Q: The target is a BTB domain-containing protein from Poaceae.

Target sequence: MKEGKEDMKPEVFKALLRFAYTGLLPETRKDQDVTCQHLLVAADRYGMRRLKLICEEKLCECINVGSAAIVLALAEQHRCEGLKKACFDFLAAPANLRAVVATEGFQHLSRSCPSLMAEVITMSLGIS

Starting minibinder: NLSKKKLSPSELIWEGLQILKDFYQQQKKDGKPFDEKGLKKYMKENDFSEDMKKFLLFNFHLHMQ

Predicted starting complex, target first:
């Protein structure tokens, strides 16, 4: 019973329960962006639309070179259009794109997410 | 690039994206189509490595989907 539905980290589970009980999340810190990624996944899985939107907004605020590819992949998988746009806005700066291409997250994305790779190529060509 | 005899995966991606952009701009300037025949001609004229040629064709096709 530890795989699939039951593989949630304790801190993510506690945050999910607190939100369900109180309607509140604590202030997001830079070192909590991974927790917010997991909360986004959990919120989408359990149909918690308000929590999902809160997680999307928090993740938009902390997109950086280290997280951009991971967050972009999550946004595509969980149909987070605003978050996806924020990721592409970040990547539209050539220095940011060059730095993100060097990350392990982008290497994984380039192999596993052909639709996103196609969009990255289109953006880098300057077509749109 | 002689100083980089073998490109890392990330360098190949970055350089390949720049090459595709250059090819696109050249075709646009010349009034020529952005198509596979044009890309193959471009690659022949520029003598890219085999790894780079495979990257360019694969990612060109991703874009064209």
């Amino acid at each position: 019973m530890k795989e699939g539905k039951e593989d949630m980290k304790p801190e993510v589970f506690k945050a999910l329960l607190r939100f369900a009980y109180t309607g509140l999340l604590p202030e997001t810190r830079k070192d909590q962006d991974v927790t917010c990624q997991h909360l986004l996944v959990a919120a989408d899985r359990y149909g918690m639309r308000r929590l999902k939107l809160i997680c999307e907004e928090k993740l938009c605020e902390c997109i950086n070179v280290g997280s951009a590819a991971i967050v972009l992949a999550l946004a595509e998988q969980h149909r987070c259009e605003g978050l996806k746009k924020a990721c592409f806005d970040f990547l539209a700066a050539p220095a940011n794109l060059r730095a993100v291409v060097a990350t392990e997250g982008f290497q994984h994305l380039s192999r596993s997410c052909p639709s996103l790779m196609a969009e990255v190529i289109t953006m880098s060509l300057g077509i749109s | 690039n002689l100083s980089k005899k073998k490109l890392s995966p990330s360098e190949l991606i970055w350089e390949g994206l720049q090459i595709l952009k250059d090819f696109y701009q050249q075709q646009k300037k010349d009034g020529k189509p952005f198509d596979e025949k044009g890309l193959k001609k471009y690659m022949k004229e520029n003598d890219f490595s085999e790894d780079m040629k495979k990257f360019l064709l694969f990612n060109f096709h991703l874009h064209m989907q």

A: All structures and mutation effects here are computed predictions, not measurements.

Q: Should I prioritize Q18K when choosing which binders to make?

A: No, predicted binding falls sharply. Gln18, on the binder's first helix, has no steady contact with the target, yet with lysine there the binder cannot be placed reliably. The contacts do not explain this.

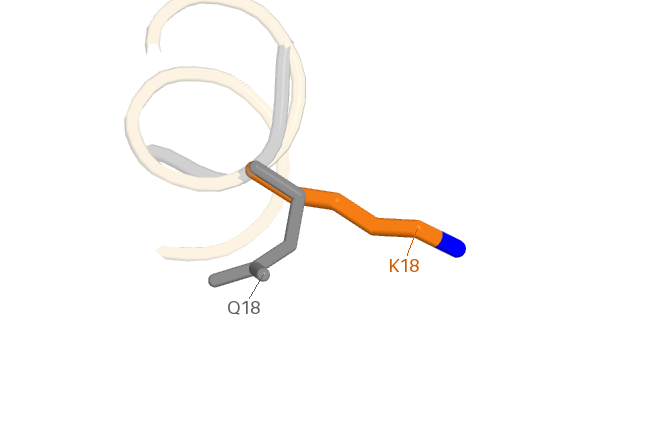
Q18K, with the old side chain gray and the new one orange; target residues, otherwise blue, are too distant to appear. Dashes in these pictures mark polar contacts in a single prediction; some don't hold up in repeat predictions, and the text doesn't count them.

Q: Is the L17F mutant worse at binding than the incumbent, our best design so far?

A: Yes, it is predicted to be far worse. Binder Leu17, in helix 1, rests against target Ile121, whereas the mutant has no dependable binding position. Phenylalanine is also hydrophobic, so its larger, rigid ring may be the problem.

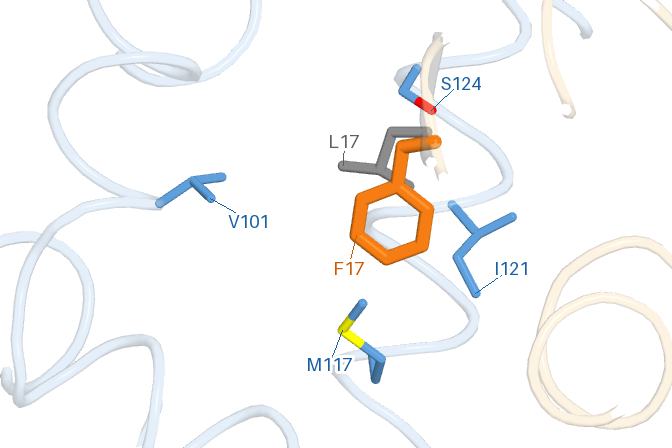
L17F overlaid on the earlier pose, near target Val101, Met117, Ile121 and Ser124.

Q: How does S10W compare with the incumbent?

A: It probably underperforms by a wide margin. Ser10, in binder helix 1, only grazes target Val101, Ala102 and Gln107. With tryptophan the complex becomes uncertain, suggesting too little room for a double ring.

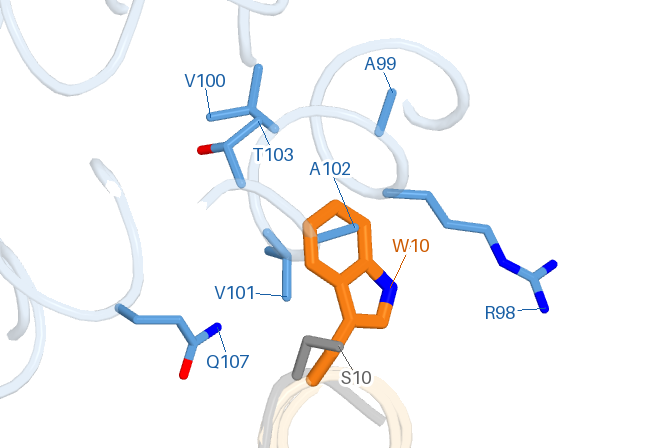
S10W overlaid on the earlier pose, with target residues including Val101, Ala102 and Gln107.

Q: Does L20G deserve priority?

A: No, expected binding drops steeply. Binder Leu20 lightly touches target Ile121 and Leu125, and glycine leaves no convincing complex. Glycine removes the side chain and favors helices poorly, so it may loosen helix 1 itself.

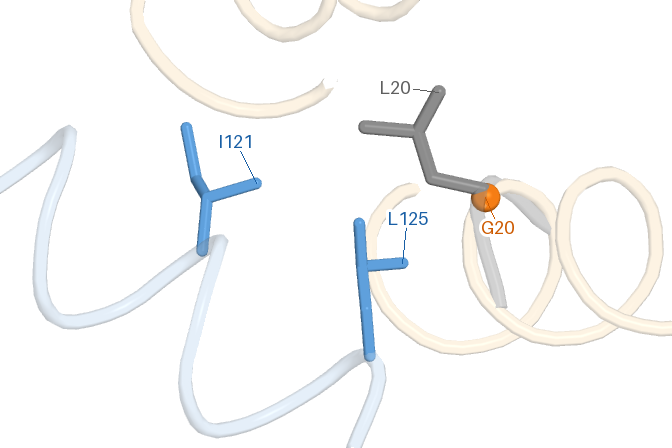
L20G overlaid on the earlier pose, beside target Ile121 and Leu125.

Q: Is I13M a worse binder than the incumbent?

A: Yes, far worse in the prediction. Ile13, in binder helix 1, nestles against target Val101 and Phe106, while the mutant finds no clear placement. This hydrophobic patch may prefer a compact, branched side chain to flexible methionine.

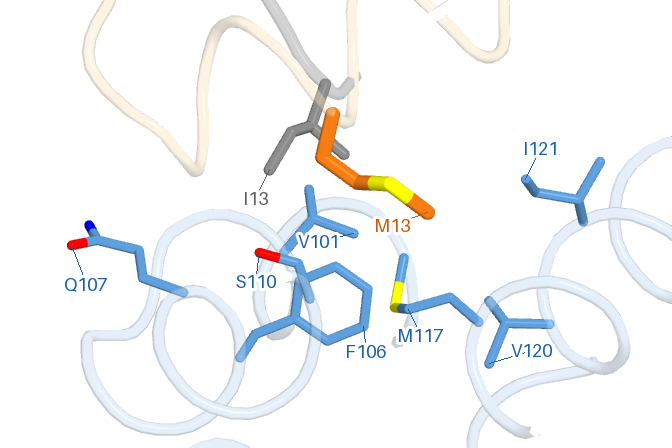
I13M, with target residues including Val101, Phe106 and Met117.

Q: How does L17G affect the binder?

A: It probably falls far below the incumbent. Glycine removes the binder side chain that meets target Ile121, and the docking becomes unreliable. Lost hydrophobic contact and a floppier helix could both contribute.

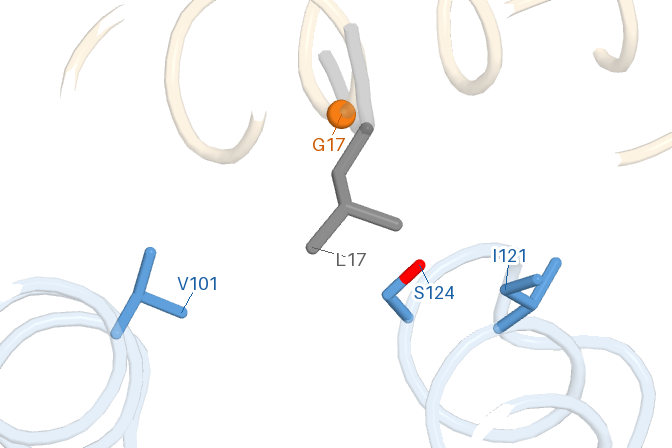
L17G overlaid on the earlier pose, near target Val101, Ile121 and Ser124.

Q: Should I prioritize W14T?

A: No, modelled binding falls greatly. Trp14, in binder helix 1, lies against target Leu97, Arg98 and Val101. Small, polar threonine presumably cannot cover that surface, and no trustworthy complex emerges.

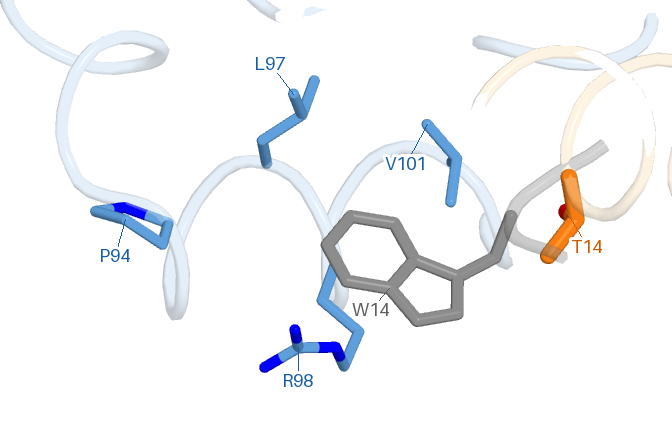
W14T, facing target Pro94, Leu97, Arg98 and Val101.

Q: Does L17T bind worse than the incumbent?

A: Yes, it is expected to be much worse. Binder Leu17's contact with target Ile121 gives way to an uncertain arrangement. With phenylalanine, glycine and threonine all losing, both size and hydrophobicity seem to matter here.

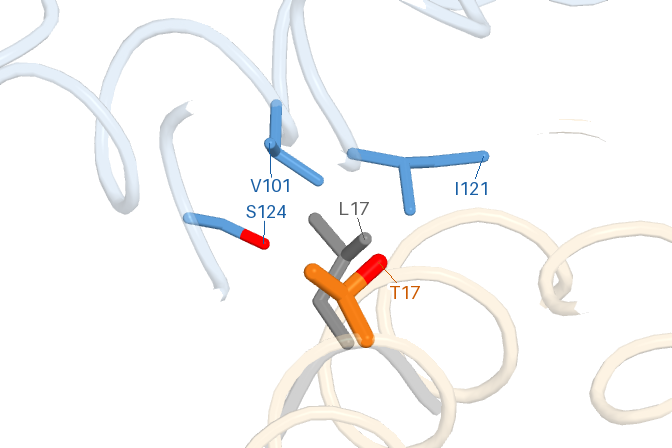
L17T overlaid on the earlier pose, near target Val101, Ile121 and Ser124.

Q: How does W14V measure up?

A: It probably underperforms badly, with no well-defined binding position. Valine is nonpolar, but that alone apparently cannot replace the reach of binder Trp14 across target Leu97, Arg98 and Val101.

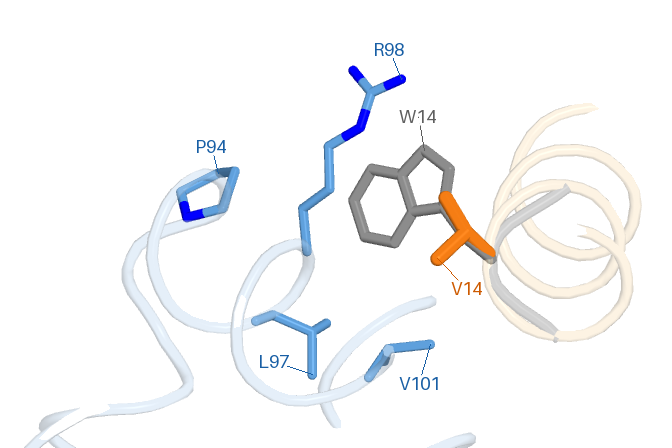
W14V overlaid on the earlier pose, facing target Pro94, Leu97, Arg98 and Val101.

Q: Is H63F worth prioritizing?

A: Yes, predicted binding rises, and this mutant becomes the incumbent. His63, in binder helix 3, contacts target Ile121, Thr122 and Leu125 and hydrogen-bonds to Thr122. Phenylalanine gives up the bond but keeps those neighbors and adds target Ile127. A nonpolar ring seems to suit this largely hydrophobic surface better.

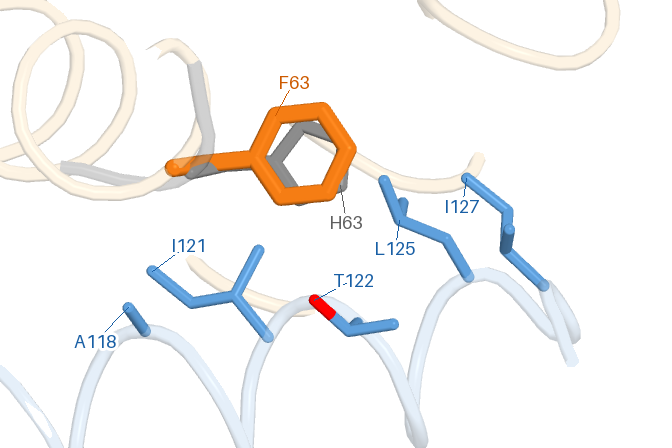
H63F, with target Ala118, Ile121, Thr122, Leu125 and Ile127.

Q: Is W14F, added to H63F, worse than the incumbent?

A: Yes, it is predicted to be worse. Binder Phe14 still meets target Leu97, Arg98 and Val101, and binder Lys21 gains contact with target Leu125. The smaller ring may cover the same patch less completely than tryptophan.

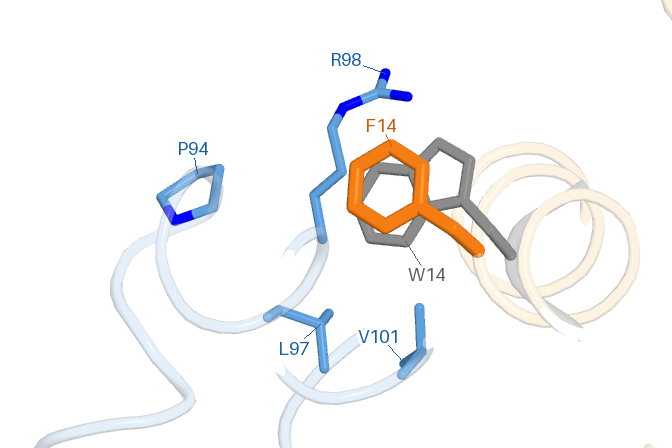
W14F, facing target Pro94, Leu97, Arg98 and Val101.

Q: How does F63I compare with the incumbent?

A: It probably outperforms it, and is carried forward. Binder Ile63 keeps target Ile121 and picks up Ala118, leaving Thr122, Leu125 and Ile127. Elsewhere, binder Ser10 gains a hydrogen bond to the backbone of target Val101, and binder Phe55 meets target Met117, while binder Tyr24 loses target Leu125. The smaller side chain may let both helices settle more favorably.

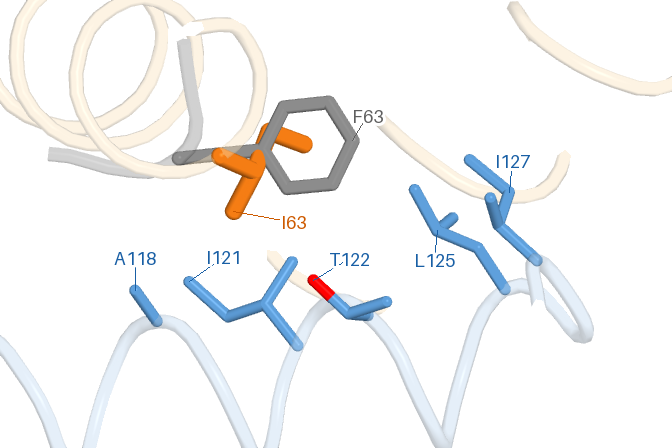
F63I, with target Ala118, Ile121, Thr122, Leu125 and Ile127.

Q: With Ile63 in place, should I prioritize W14F?

A: No, computed binding falls sharply. Binder Phe14 holds target Leu97 and Arg98 but loses Val101. Binder Ser10 trades its hydrogen bond to target Val101 for simple contact, and binder Ile13 leaves target Phe106. Binder Leu62 also replaces Phe55 against target Met117. Tryptophan may therefore help position the wider interface.

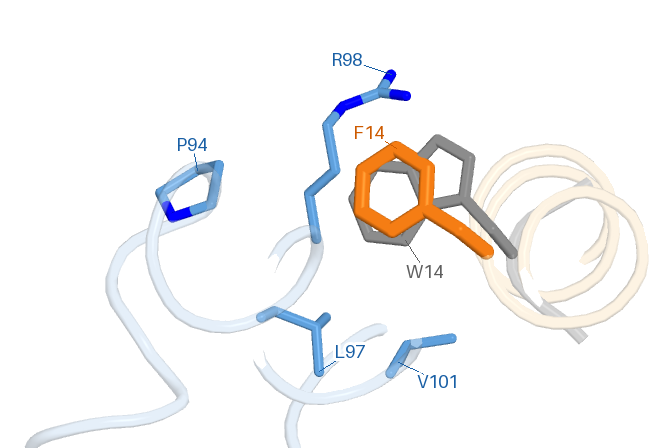
W14F, near target Pro94, Leu97, Arg98 and Val101.

Q: Is S10A worse at binding than the incumbent?

A: No, it is predicted to be about equivalent, so the incumbent keeps serine. Binder Ser10 hydrogen-bonds to the target's Val101 backbone and Gln107, whereas alanine sits against target Ala102. Given the tryptophan result, smallness may matter more than those bonds.

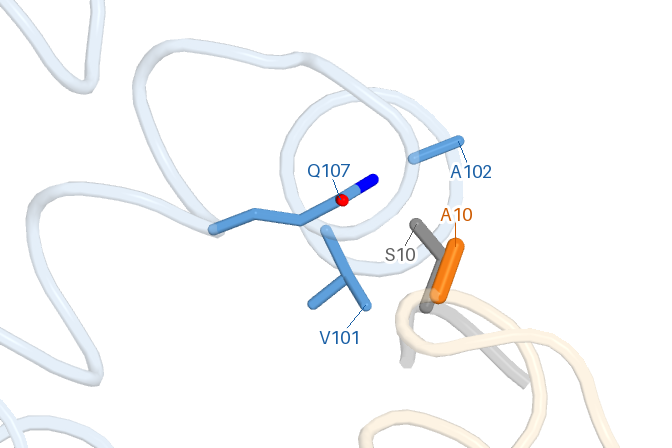
S10A, beside target Val101, Ala102 and Gln107.

Q: What does K21L do to this binder?

A: It probably underperforms the incumbent by a lot. Lysine and leucine at this helix 1 position both touch target Leu125, so the contacts offer no explanation. Lysine's charge or longer reach might matter.

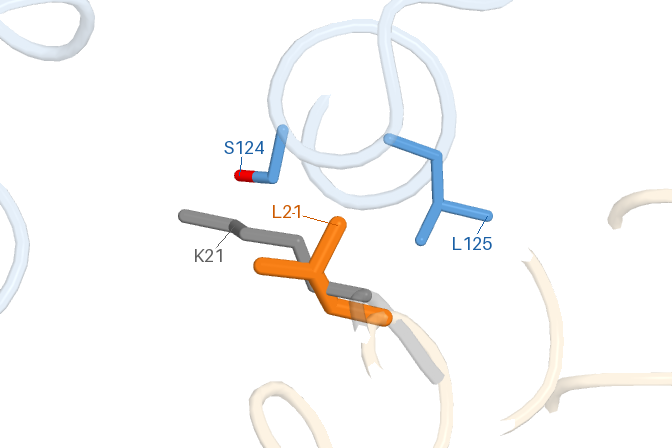
K21L, beside target Ser124 and Leu125.

Q: Should Y24L be a priority?

A: Yes, binding is expected to rise, making this the incumbent. Tyr24, in binder helix 1, leans on target Ile127, while leucine only brushes target Leu125 and Ile127. However, binder Leu20 now presses against target Leu125, and binder Lys21 touches and hydrogen-bonds to target Ser124. Removing the bulky ring may let these neighbors move closer.

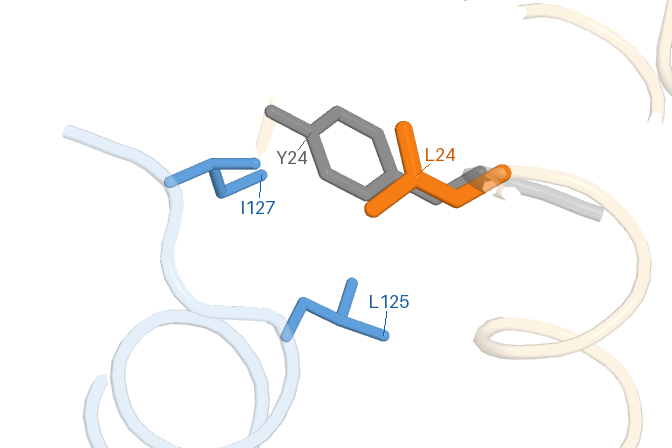
Y24L, beside target Leu125 and Ile127.

Q: With Leu24 and Ile63 both present, is W14F worse than the incumbent?

A: Yes, predicted binding is far worse. Binder Trp14 spans target Leu97, Arg98 and Val101, but phenylalanine leaves the binder without a reliable placement. Tryptophan's broader ring appears to matter in every background tried.

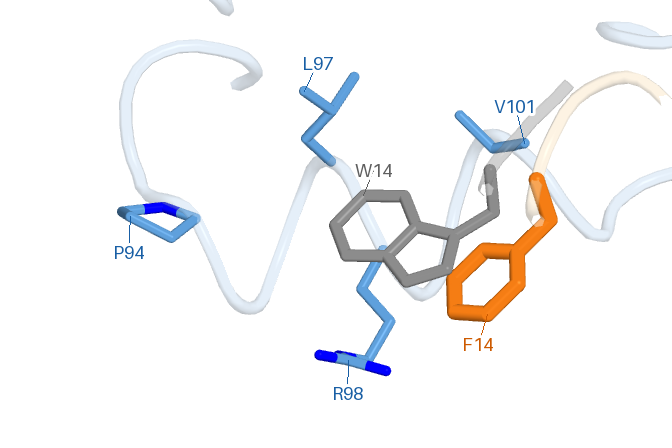
W14F, with target Pro94, Leu97, Arg98 and Val101.

Q: How does L17M fare against the incumbent?

A: It probably roughly matches it, and leucine stays. Binder Leu17 contacts target Ile121 and Ser124, while methionine reaches target Leu97 instead. Binder Leu24 takes over from Leu20 against target Leu125, and binder Lys21 loses its contact and bond with target Ser124. A flexible hydrophobic side chain of similar size seems acceptable.

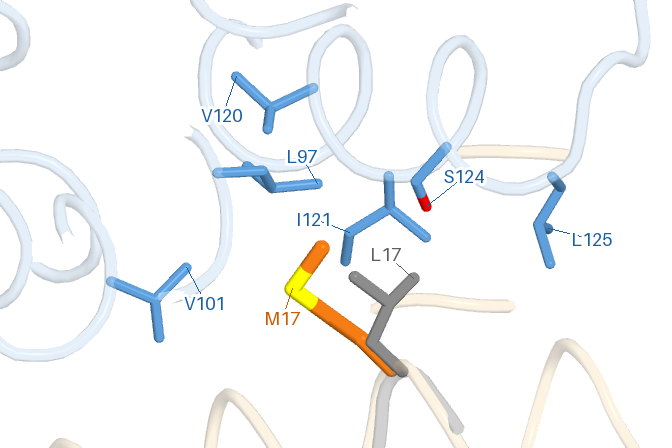
L17M, with target residues including Leu97, Ile121, Ser124 and Leu125.

Q: Which design is best overall?

A: The Y24L/H63I mutant, which has a confidently modelled interface and is predicted to bind far better than the starting design.

Its sequence: NLSKKKLSPSELIWEGLQILKDFLQQQKKDGKPFDEKGLKKYMKENDFSEDMKKFLLFNFHLIMQ

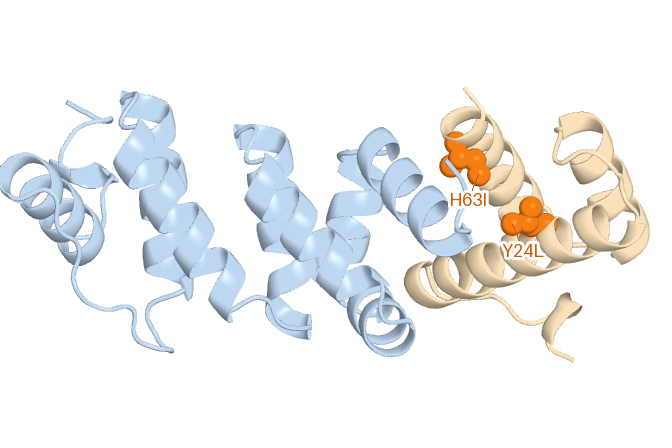
The whole final complex, with the target pale blue, the binder pale orange and the Y24L/H63I side chains as orange spheres.

Q: What does this target want from a binder?

A: The predictions favor closely fitted hydrophobic side chains on two helices. On binder helix 1, they favor branched Ile13 against target Val101 and Phe106, and broad Trp14 across target Leu97, Arg98 and Val101. Binder position 17 suits leucine or methionine, and position 10 a small serine or alanine. Binder Leu20 and Lys21 cover target Leu125, with the lysine also bonding to target Ser124, and leucine is preferred to tyrosine at binder position 24.

On binder helix 3, position 63 does best with isoleucine against target Ala118 and Ile121, followed by phenylalanine and then histidine. Binder Phe58 and Leu62 meet target Pro114, and binder Asn59 meets target Ile121, though no mutation tests them.

The predictions argue against shrinking binder Trp14, even to phenylalanine. They also disfavor tryptophan at binder position 10, methionine at 13, phenylalanine or threonine at 17, glycine at 17 or 20, lysine at 18 and leucine at 21.